The target is a BIG2 domain-containing protein from Listeria, and the sequence used here may be a single domain of it. The site is a patch of beta strands and neighboring loops, rich in threonine, serine, valine and glycine, together with the acidic end of the chain. The binder is a 67-residue minibinder with three helices.

Target sequence: MRNPAPEPSSVTVDNVTKSVEVGSTVNITATVEPPESDQAVTFSTSDTSIATVSGAGVVTGVATGTATITIASKVKSTIKADVTITVTDSE

Starting binder sequence: SRLYGKYMRALKEKAAQDPRYKALFDEQIRAYQENPDWTDAEAKAVQRRILAKVIPLYDADQAKAQQ

Structure prediction before any mutation:
């Protein structure tokens, strides 16, 4: 019999802000703490008309503006972190 | 590129009042909703497909406005 995994206590992201050009993508890297806990997360966007995000953490720039991507533990959704996405015009 | 950004910005802006642009804008979002686990390659494919439709629509509209 194995011990149950510890409950998630926090989500750590690689950067709390990211920039992406319209028509480009950037990835969000998230780790659930402690590392022995279930690592499954969900991603959501505050505004799909500005930026979309996949279940794999791929952020797509749709139009200029800002949007917030929320990363939440699947097993304990109150454990989450936000990333602010600034979408800029293509260079 | 500047061209990609120009057309996609026009798509969003015109979608509010023009059903031709709204249909394309909604098609983009629907494509992401139908496959919520999309990869970078899949996202780029959707964007390119939508751009291919926006460019001729927008260019034709601009040419007509100059008449």
């Amino acid at each position: 019999m194995r011990n149950p995994a510890p409950e998630p206590s926090s989500v750590t992201v690689d950067n709390v802000t990211k920039s992406v050009e319209v028509g480009s993508t950037v990835n969000i890297t998230a780790t659930v703490e402690p590392p022995e806990s279930d690592q499954a997360v969900t991603f959501s966007t505050s505004d799909t008309s500005i930026a979309t995000v996949s279940g794999a953490g791929v952020v797509t720039g749709v139009a200029t503006g800002t949007a917030t991507i929320t990363i939440a533990s699947k097993v304990k959704s109150t454990i989450k972190a936000d990333v602010t996405i600034t979408v800029t015009d293509s260079e | 590129s500047r061209l990609y950004g120009k057309y996609m910005r026009a798509l969003k802006e015109k979608a509010a009042q023009d059903p031709r642009y709204k249909a394309l804008f909604d098609e983009q979002i629907r494509a992401y909703q139908e496959n919520p686990d999309w990869t970078d390659a899949e996202a780029k494919a959707v964007q390119r497909r939508i751009l291919a439709k926006v460019i001729p629509l927008y260019d034709a509209d601009q040419a007509k406005a100059q008449q």

Every structure and every effect on binding described here is computed, not measured.

In the starting model, the binder's first helix lays Tyr4 and Met8 against target Val22 and Lys12 against target Ala63, while its Arg9 forms a salt bridge with target Asp89. The second helix sets Phe25 on target Ser49, Ile29 on target Thr48, and Tyr32 across target Thr52 and Thr60. The loop that follows meets the target from Thr52 to Gly55, and the third helix brings Asp40 to target Thr25 and Gln47 to target Gly23 and Thr60. Each variant is made from the best design so far, called the parent sequence, and is compared with it.

Gly5Ser, in the binder's first helix, is predicted to bind far more weakly. The glycine only grazes target Ser90, and with serine the calculation cannot place the binder reliably. Serine usually suits a helix better than glycine does, so one possibility is that this spot has no room for a side chain, though so faint a contact does not establish that. Gly5 stays.

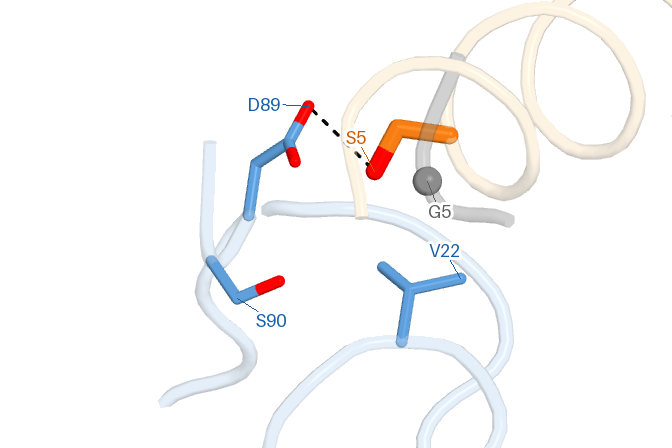
Gly5Ser is shown near target Val22, Asp89 and Ser90, with the old side chain in gray, the new one in orange and the target's residues in blue. Only one of the repeated predictions is pictured each time, with dashes for its possible hydrogen bonds; the text goes by what most predictions agree on, which may be fewer bonds.

With Asp37Leu, in the loop between the second and third helices, predicted affinity falls sharply. The aspartate lies at the fringe of target Ser54 and Gly55, and the leucine variant has no dependable bound arrangement. Aspartate often stabilizes turns and tolerates solvent well, so the loss may concern the shape of the binder's loop more than any direct contact. The mutation is dropped.

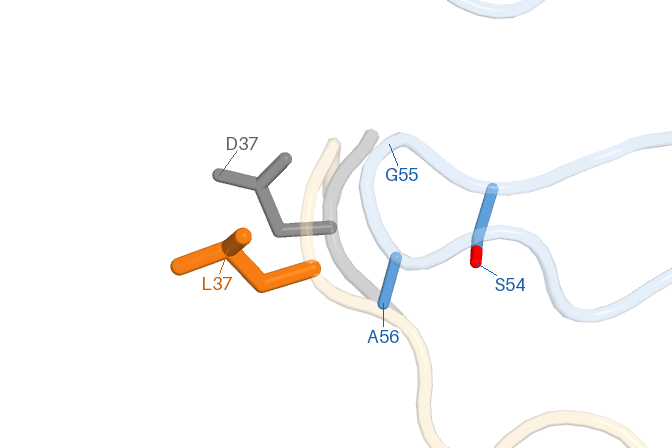
Asp37Leu is overlaid on the parent's pose beside target Ser54, Gly55 and Ala56.

Met8Ile, in the first helix, ranks lower than the parent sequence. Methionine rests against target Val22, whereas the isoleucine variant docks too uncertainly for its contacts to be read. Both residues are hydrophobic, but isoleucine is shorter and branches close to the backbone, and it may fit poorly where the flexible methionine lies in this pose. The parent sequence is unchanged.

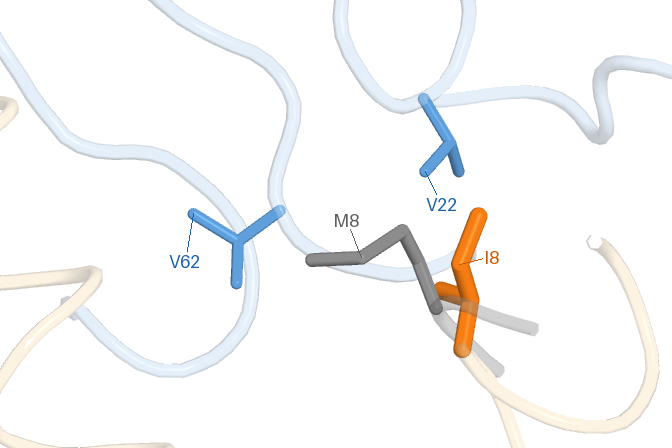
Met8Ile is shown with target Val22 and Val62.

Gln47Arg, in the third helix, is strongly disfavored by the calculation. Glutamine lies against target Gly23 and Thr60, and with arginine no well-defined complex emerges. A target glycine lets a binder come right up to the backbone, and a longer, charged side chain is plausibly hard to accommodate at such close range. Glutamine is retained.

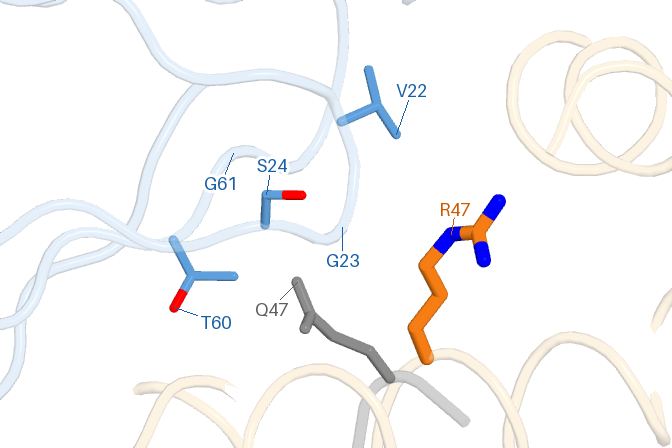
Gln47Arg is shown among target Val22, Gly23, Ser24, Thr60 and Gly61.

Gln47Asn, at the same position, ranks far lower. Asparagine keeps the amide that glutamine brings to target Gly23 and Thr60 but is one methylene shorter, and the binder's placement becomes uncertain. An amide alone thus appears insufficient: reach may matter, as may asparagine's poorer fit to a helix. This variant is also set aside.

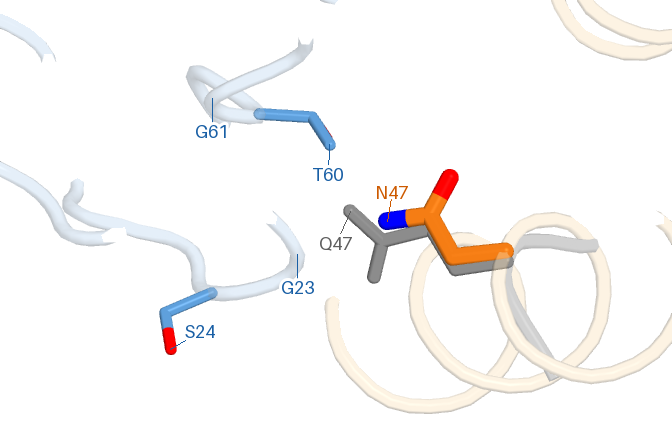
Gln47Asn is shown with target Gly23, Ser24, Thr60 and Gly61.

For Gln17Thr, in the first helix, predicted affinity falls a long way. Gln17 has no consistent contact with the target, yet the threonine variant lacks a trustworthy pose. The contacts do not explain this. Threonine's branched side chain might disturb the helix, but that is conjecture, and the starting design remains the parent sequence.

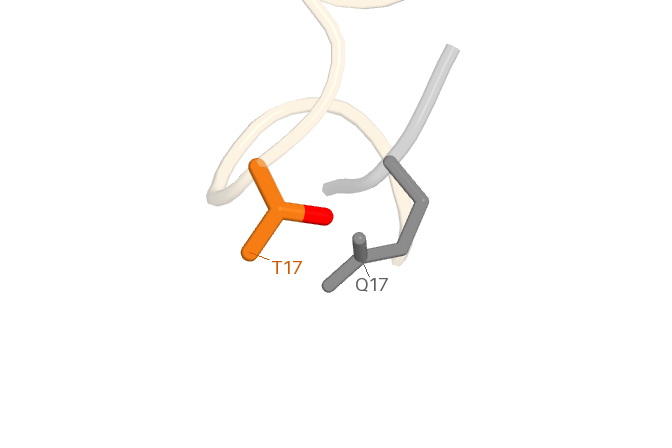
Gln17Thr is shown with no target residue near enough to be drawn.

Trp38Leu, in the loop before the third helix, is predicted to bind more tightly. Tryptophan lies along target Thr52, Val53 and Ser54, with a hydrogen bond from its backbone to Ser54. Leucine sits on target Thr60 instead, and the binder shifts on the site. Binder Ile29 and Gln33 now reach target Thr52, and binder Tyr32 extends to target Val62. In exchange, binder Tyr4 leaves target Gly23, binder Met8 leaves target Val22, and the backbone hydrogen bond between binder Pro36 and target Gly55 disappears. A reasonable inference is that removing the bulky indole lets the second helix settle more snugly on the target's threonines and valine, outweighing those losses. Trp38Leu is carried forward into the parent sequence.

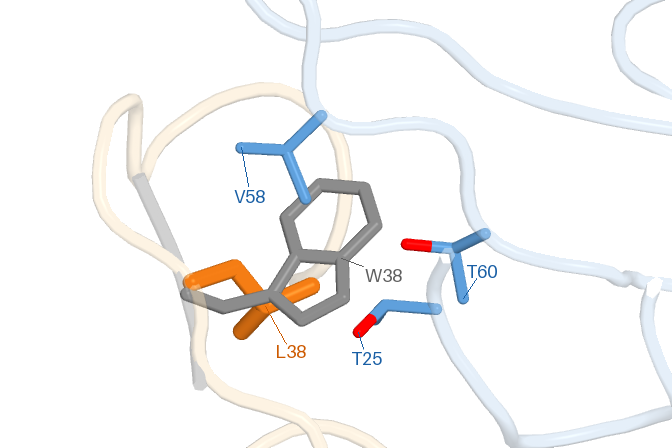
Trp38Leu is shown with target Thr25, Val58 and Thr60, the previous binder superposed on the new pose.

Lys12Tyr, in the first helix, ranks far below this new parent sequence. Lysine leans on target Ala63, presumably through its aliphatic stem, while tyrosine leaves the binding mode unresolved. A rigid ring may be too broad for a place where a slender chain can bend its charge toward solvent. Lys12 is kept.

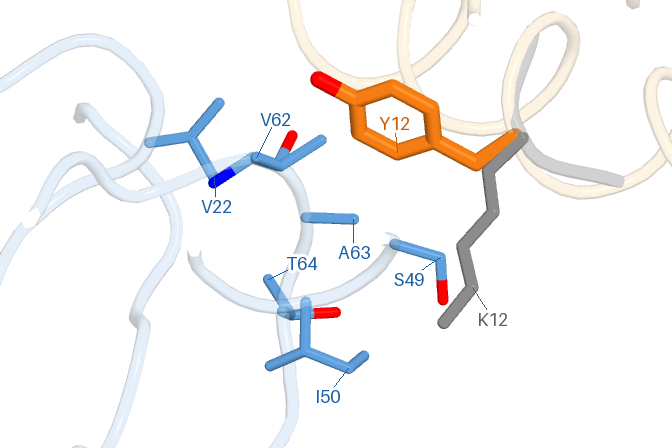
Lys12Tyr is overlaid on the parent's pose near target Ser49, Ile50, Val62, Ala63 and Thr64.

When Met8Ile is made alongside Leu38, predicted affinity rises. In the shifted pose methionine has no stable partner on the target, and isoleucine restores packing against target Val22, although binder Lys12 loses touch with target Ala63. The same mutation ranks lower in the starting design, and the two backgrounds differ only at position 38. It seems that isoleucine there replaces a working contact, whereas here it fills a vacancy. A rejected mutation can therefore deserve another look once the pose has moved. The parent sequence becomes Met8Ile/Trp38Leu.

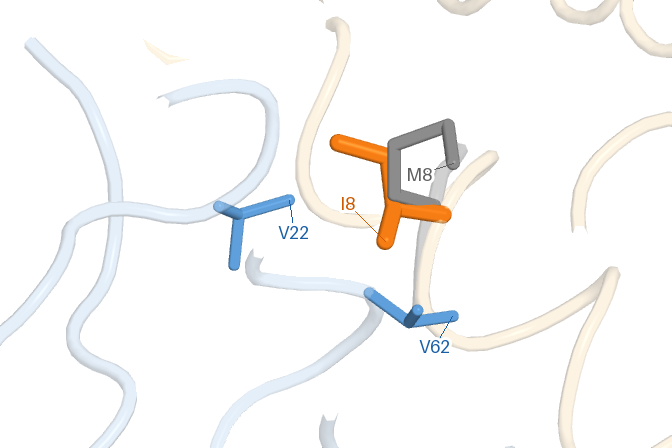
Met8Ile is shown beside target Val22 and Val62.

Gln47Arg, made in this background, is predicted to bind much more weakly. Glutamine now only skims target Val22 and Gly23. Arginine presses on Gly23, and binder Lys12 gains a contact with target Ser49, so the added packing does not account for the result. The cost may lie in bringing a large charged group to a surface where it finds no salt bridge, which would fit its poor showing in both backgrounds. Gln47 stays.

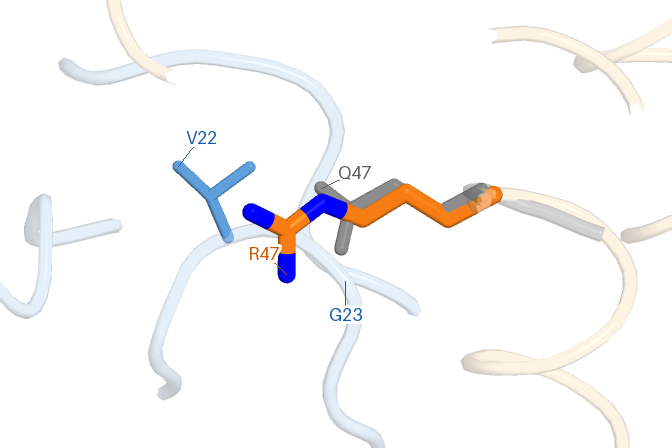
Gln47Arg is shown next to target Val22 and Gly23.

Arg2Tyr, in the binder's N-terminal loop, leaves predicted affinity about where it was. Arginine forms a salt bridge with target Glu91, and tyrosine makes no lasting contact in its place. Glu91 is the last residue of the target sequence, and an ion pair between chain ends, probably mobile and well solvated, may be worth little. With no clear gain, the parent sequence keeps arginine.

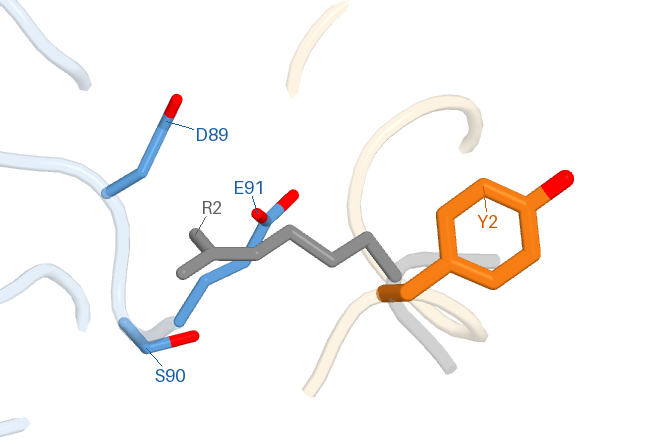
Arg2Tyr is shown with target Asp89, Ser90 and Glu91.

The calculation disfavors Thr39Gln, just ahead of the third helix. Either residue makes only glancing contact with target Thr25. Elsewhere, binder Lys12 regains target Ala63 and binder Asp40 gains a hydrogen bond to target Thr25, so the contacts offer no evident reason for the decline. Threonine in such a position often caps the start of a helix, a job glutamine would probably do less well. The mutation is not kept.

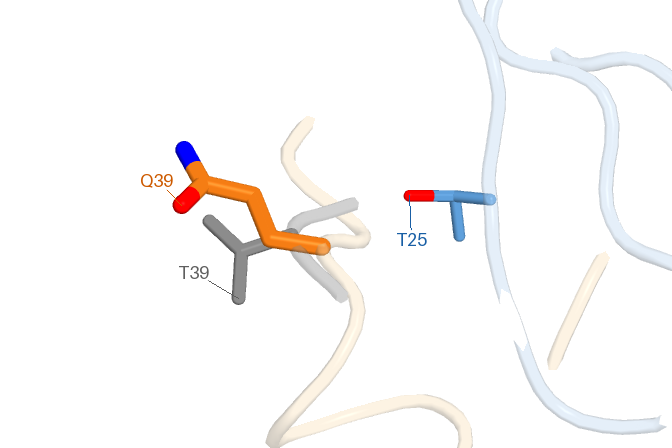
Thr39Gln is shown beside target Thr25.

With Gln47Ile, predicted affinity falls. Isoleucine turns glutamine's light touch on target Val22 and Gly23 into fuller packing. In addition, binder Lys12 meets target Ala63, binder Ile29 meets target Val62, and binder Gln28 hydrogen bonds to the backbone of that valine. These gains leave the outcome unexplained, and they show that a busier interface need not rank higher. Taken with arginine and asparagine, the result suggests that position 47 suits a neutral, flexible side chain of glutamine's length. The parent sequence stands.

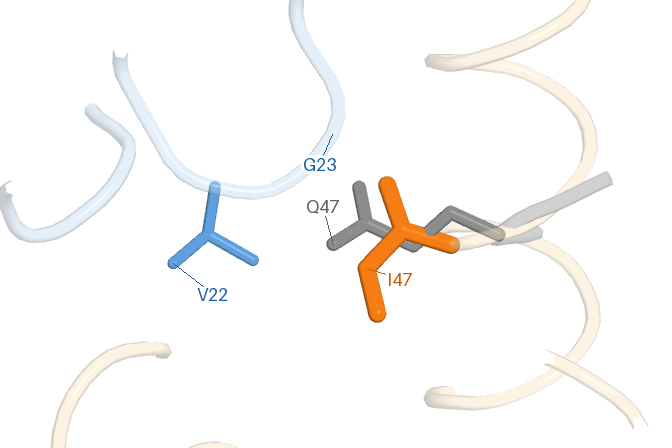
Gln47Ile is shown with target Val22 and Gly23.

Arg2His ranks about level with the parent sequence. The salt bridge to target Glu91 gives way to a marginal contact with target Ser90 and Glu91. As with tyrosine, losing the ion pair has no clear cost, which supports the view that it contributes little. Histidine is not adopted.

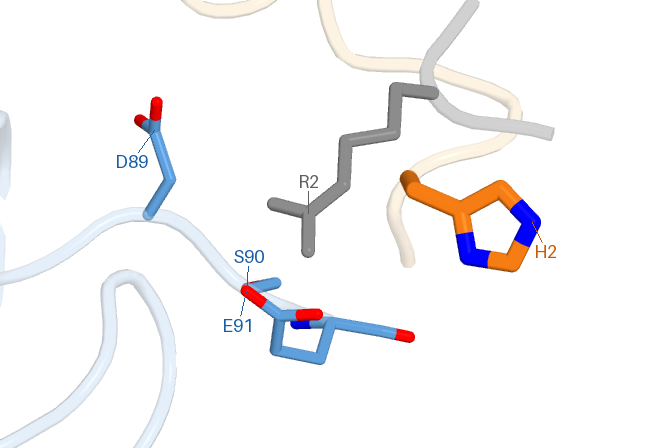
Arg2His is shown near target Asp89, Ser90 and Glu91.

Asp40Ser, at the start of the third helix, makes predicted affinity fall steeply. Aspartate sits against target Ser24 and hydrogen bonds to the backbone of target Thr25, while the serine variant cannot be positioned with any certainty. A carboxylate is a good acceptor for an exposed backbone NH on a strand, and serine is probably too short and too weak an acceptor to substitute. Asp40 is retained.

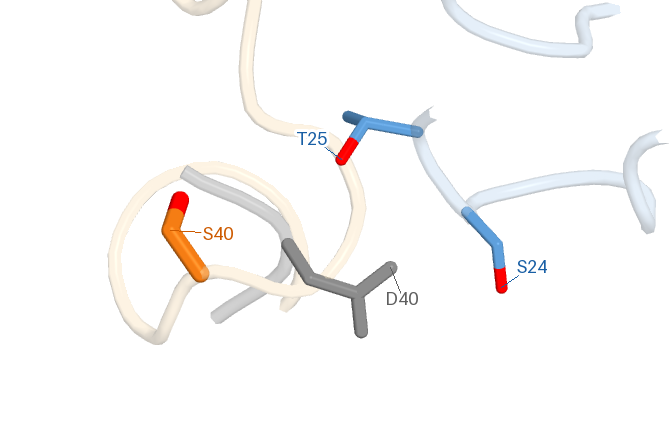
Asp40Ser is overlaid on the parent's pose beside target Ser24 and Thr25.

Tyr32Leu, in the second helix, is predicted to bind about as tightly as the parent sequence. Tyrosine covers target Thr52, Thr60 and Val62, and leucine holds on to the threonines alone. Binder Phe25 also loses target Val62, while binder Ile8 picks up target Ala63 and binder Lys12 picks up target Ser49. Nonpolar packing on the threonines seems to matter more than the ring or its hydroxyl, though the new contacts may be compensating. Tyr32 remains.

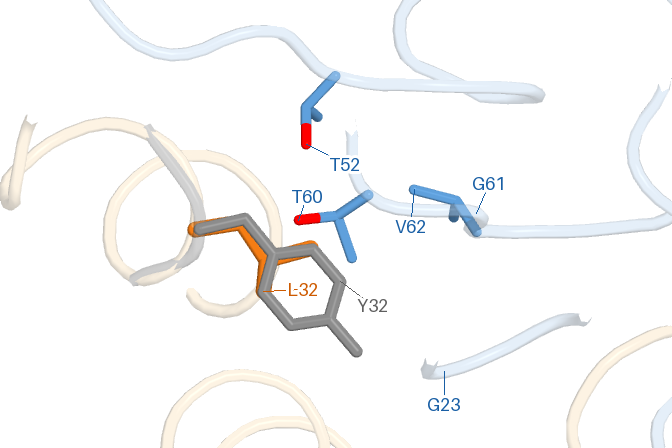
Tyr32Leu is shown with target Gly23, Thr52, Thr60, Gly61 and Val62.

Phe25Asn, also in the second helix, ranks much lower. The phenyl ring spans target Ser49 and Val62, and with asparagine the model gives no reliable complex. A small polar residue likely cannot cover that surface, and it may also weaken the binder's own helical packing. Phenylalanine stays.

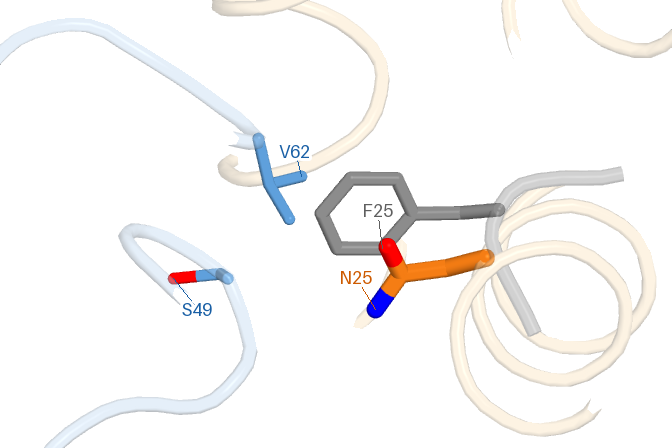
Phe25Asn is shown with target Ser49 and Val62.

The best design overall is Met8Ile/Trp38Leu, which ranks far higher than the starting design and has a confidently predicted interface.

Final binder sequence: SRLYGKYIRALKEKAAQDPRYKALFDEQIRAYQENPDLTDAEAKAVQRRILAKVIPLYDADQAKAQQ

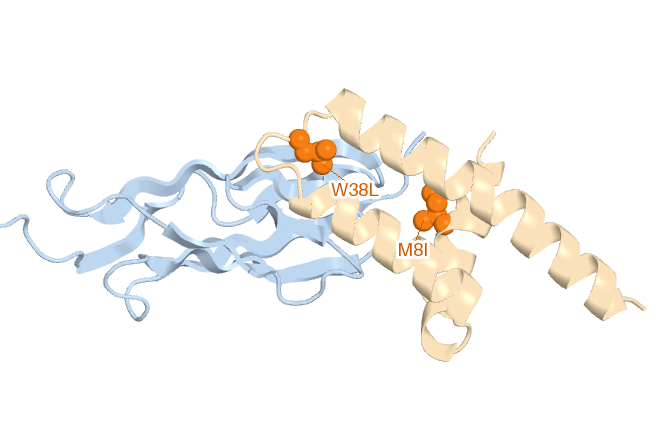
The whole final complex is shown with the target in pale blue, the binder in pale orange, and the side chains changed by Met8Ile/Trp38Leu as orange spheres.

For this target, the predictions favor nonpolar side chains fitted to its valines and threonines. Leucine is preferred to tryptophan at binder position 38, where it meets target Thr60, and with that leucine present, isoleucine is preferred at position 8, against target Val22. The second helix carries the middle of the modelled interface. Phe25 covers target Ser49 and Val62, and either tyrosine or leucine at position 32 covers target Thr52 and Thr60. Binder Ile29 on target Thr48 and binder Gln33 on target Thr52 add packing whose worth is untested.

Around this packing, the predictions favor aspartate at binder position 40, bonded to the backbone of target Thr25, and glutamine at position 47, near target Gly23. The final model also has untested hydrogen bonds from binder Lys44 to target Ser24 and from the backbone of binder Pro36 to target Ser54, whereas the salt bridge of binder Arg2 appears dispensable. The calculation argues against asparagine at binder position 25, serine at 40, tyrosine at 12, and arginine, asparagine or isoleucine at 47. It also favors keeping binder Gly5, Gln17, Asp37 and Thr39 over the replacements tried, even though they have little or no contact with the target.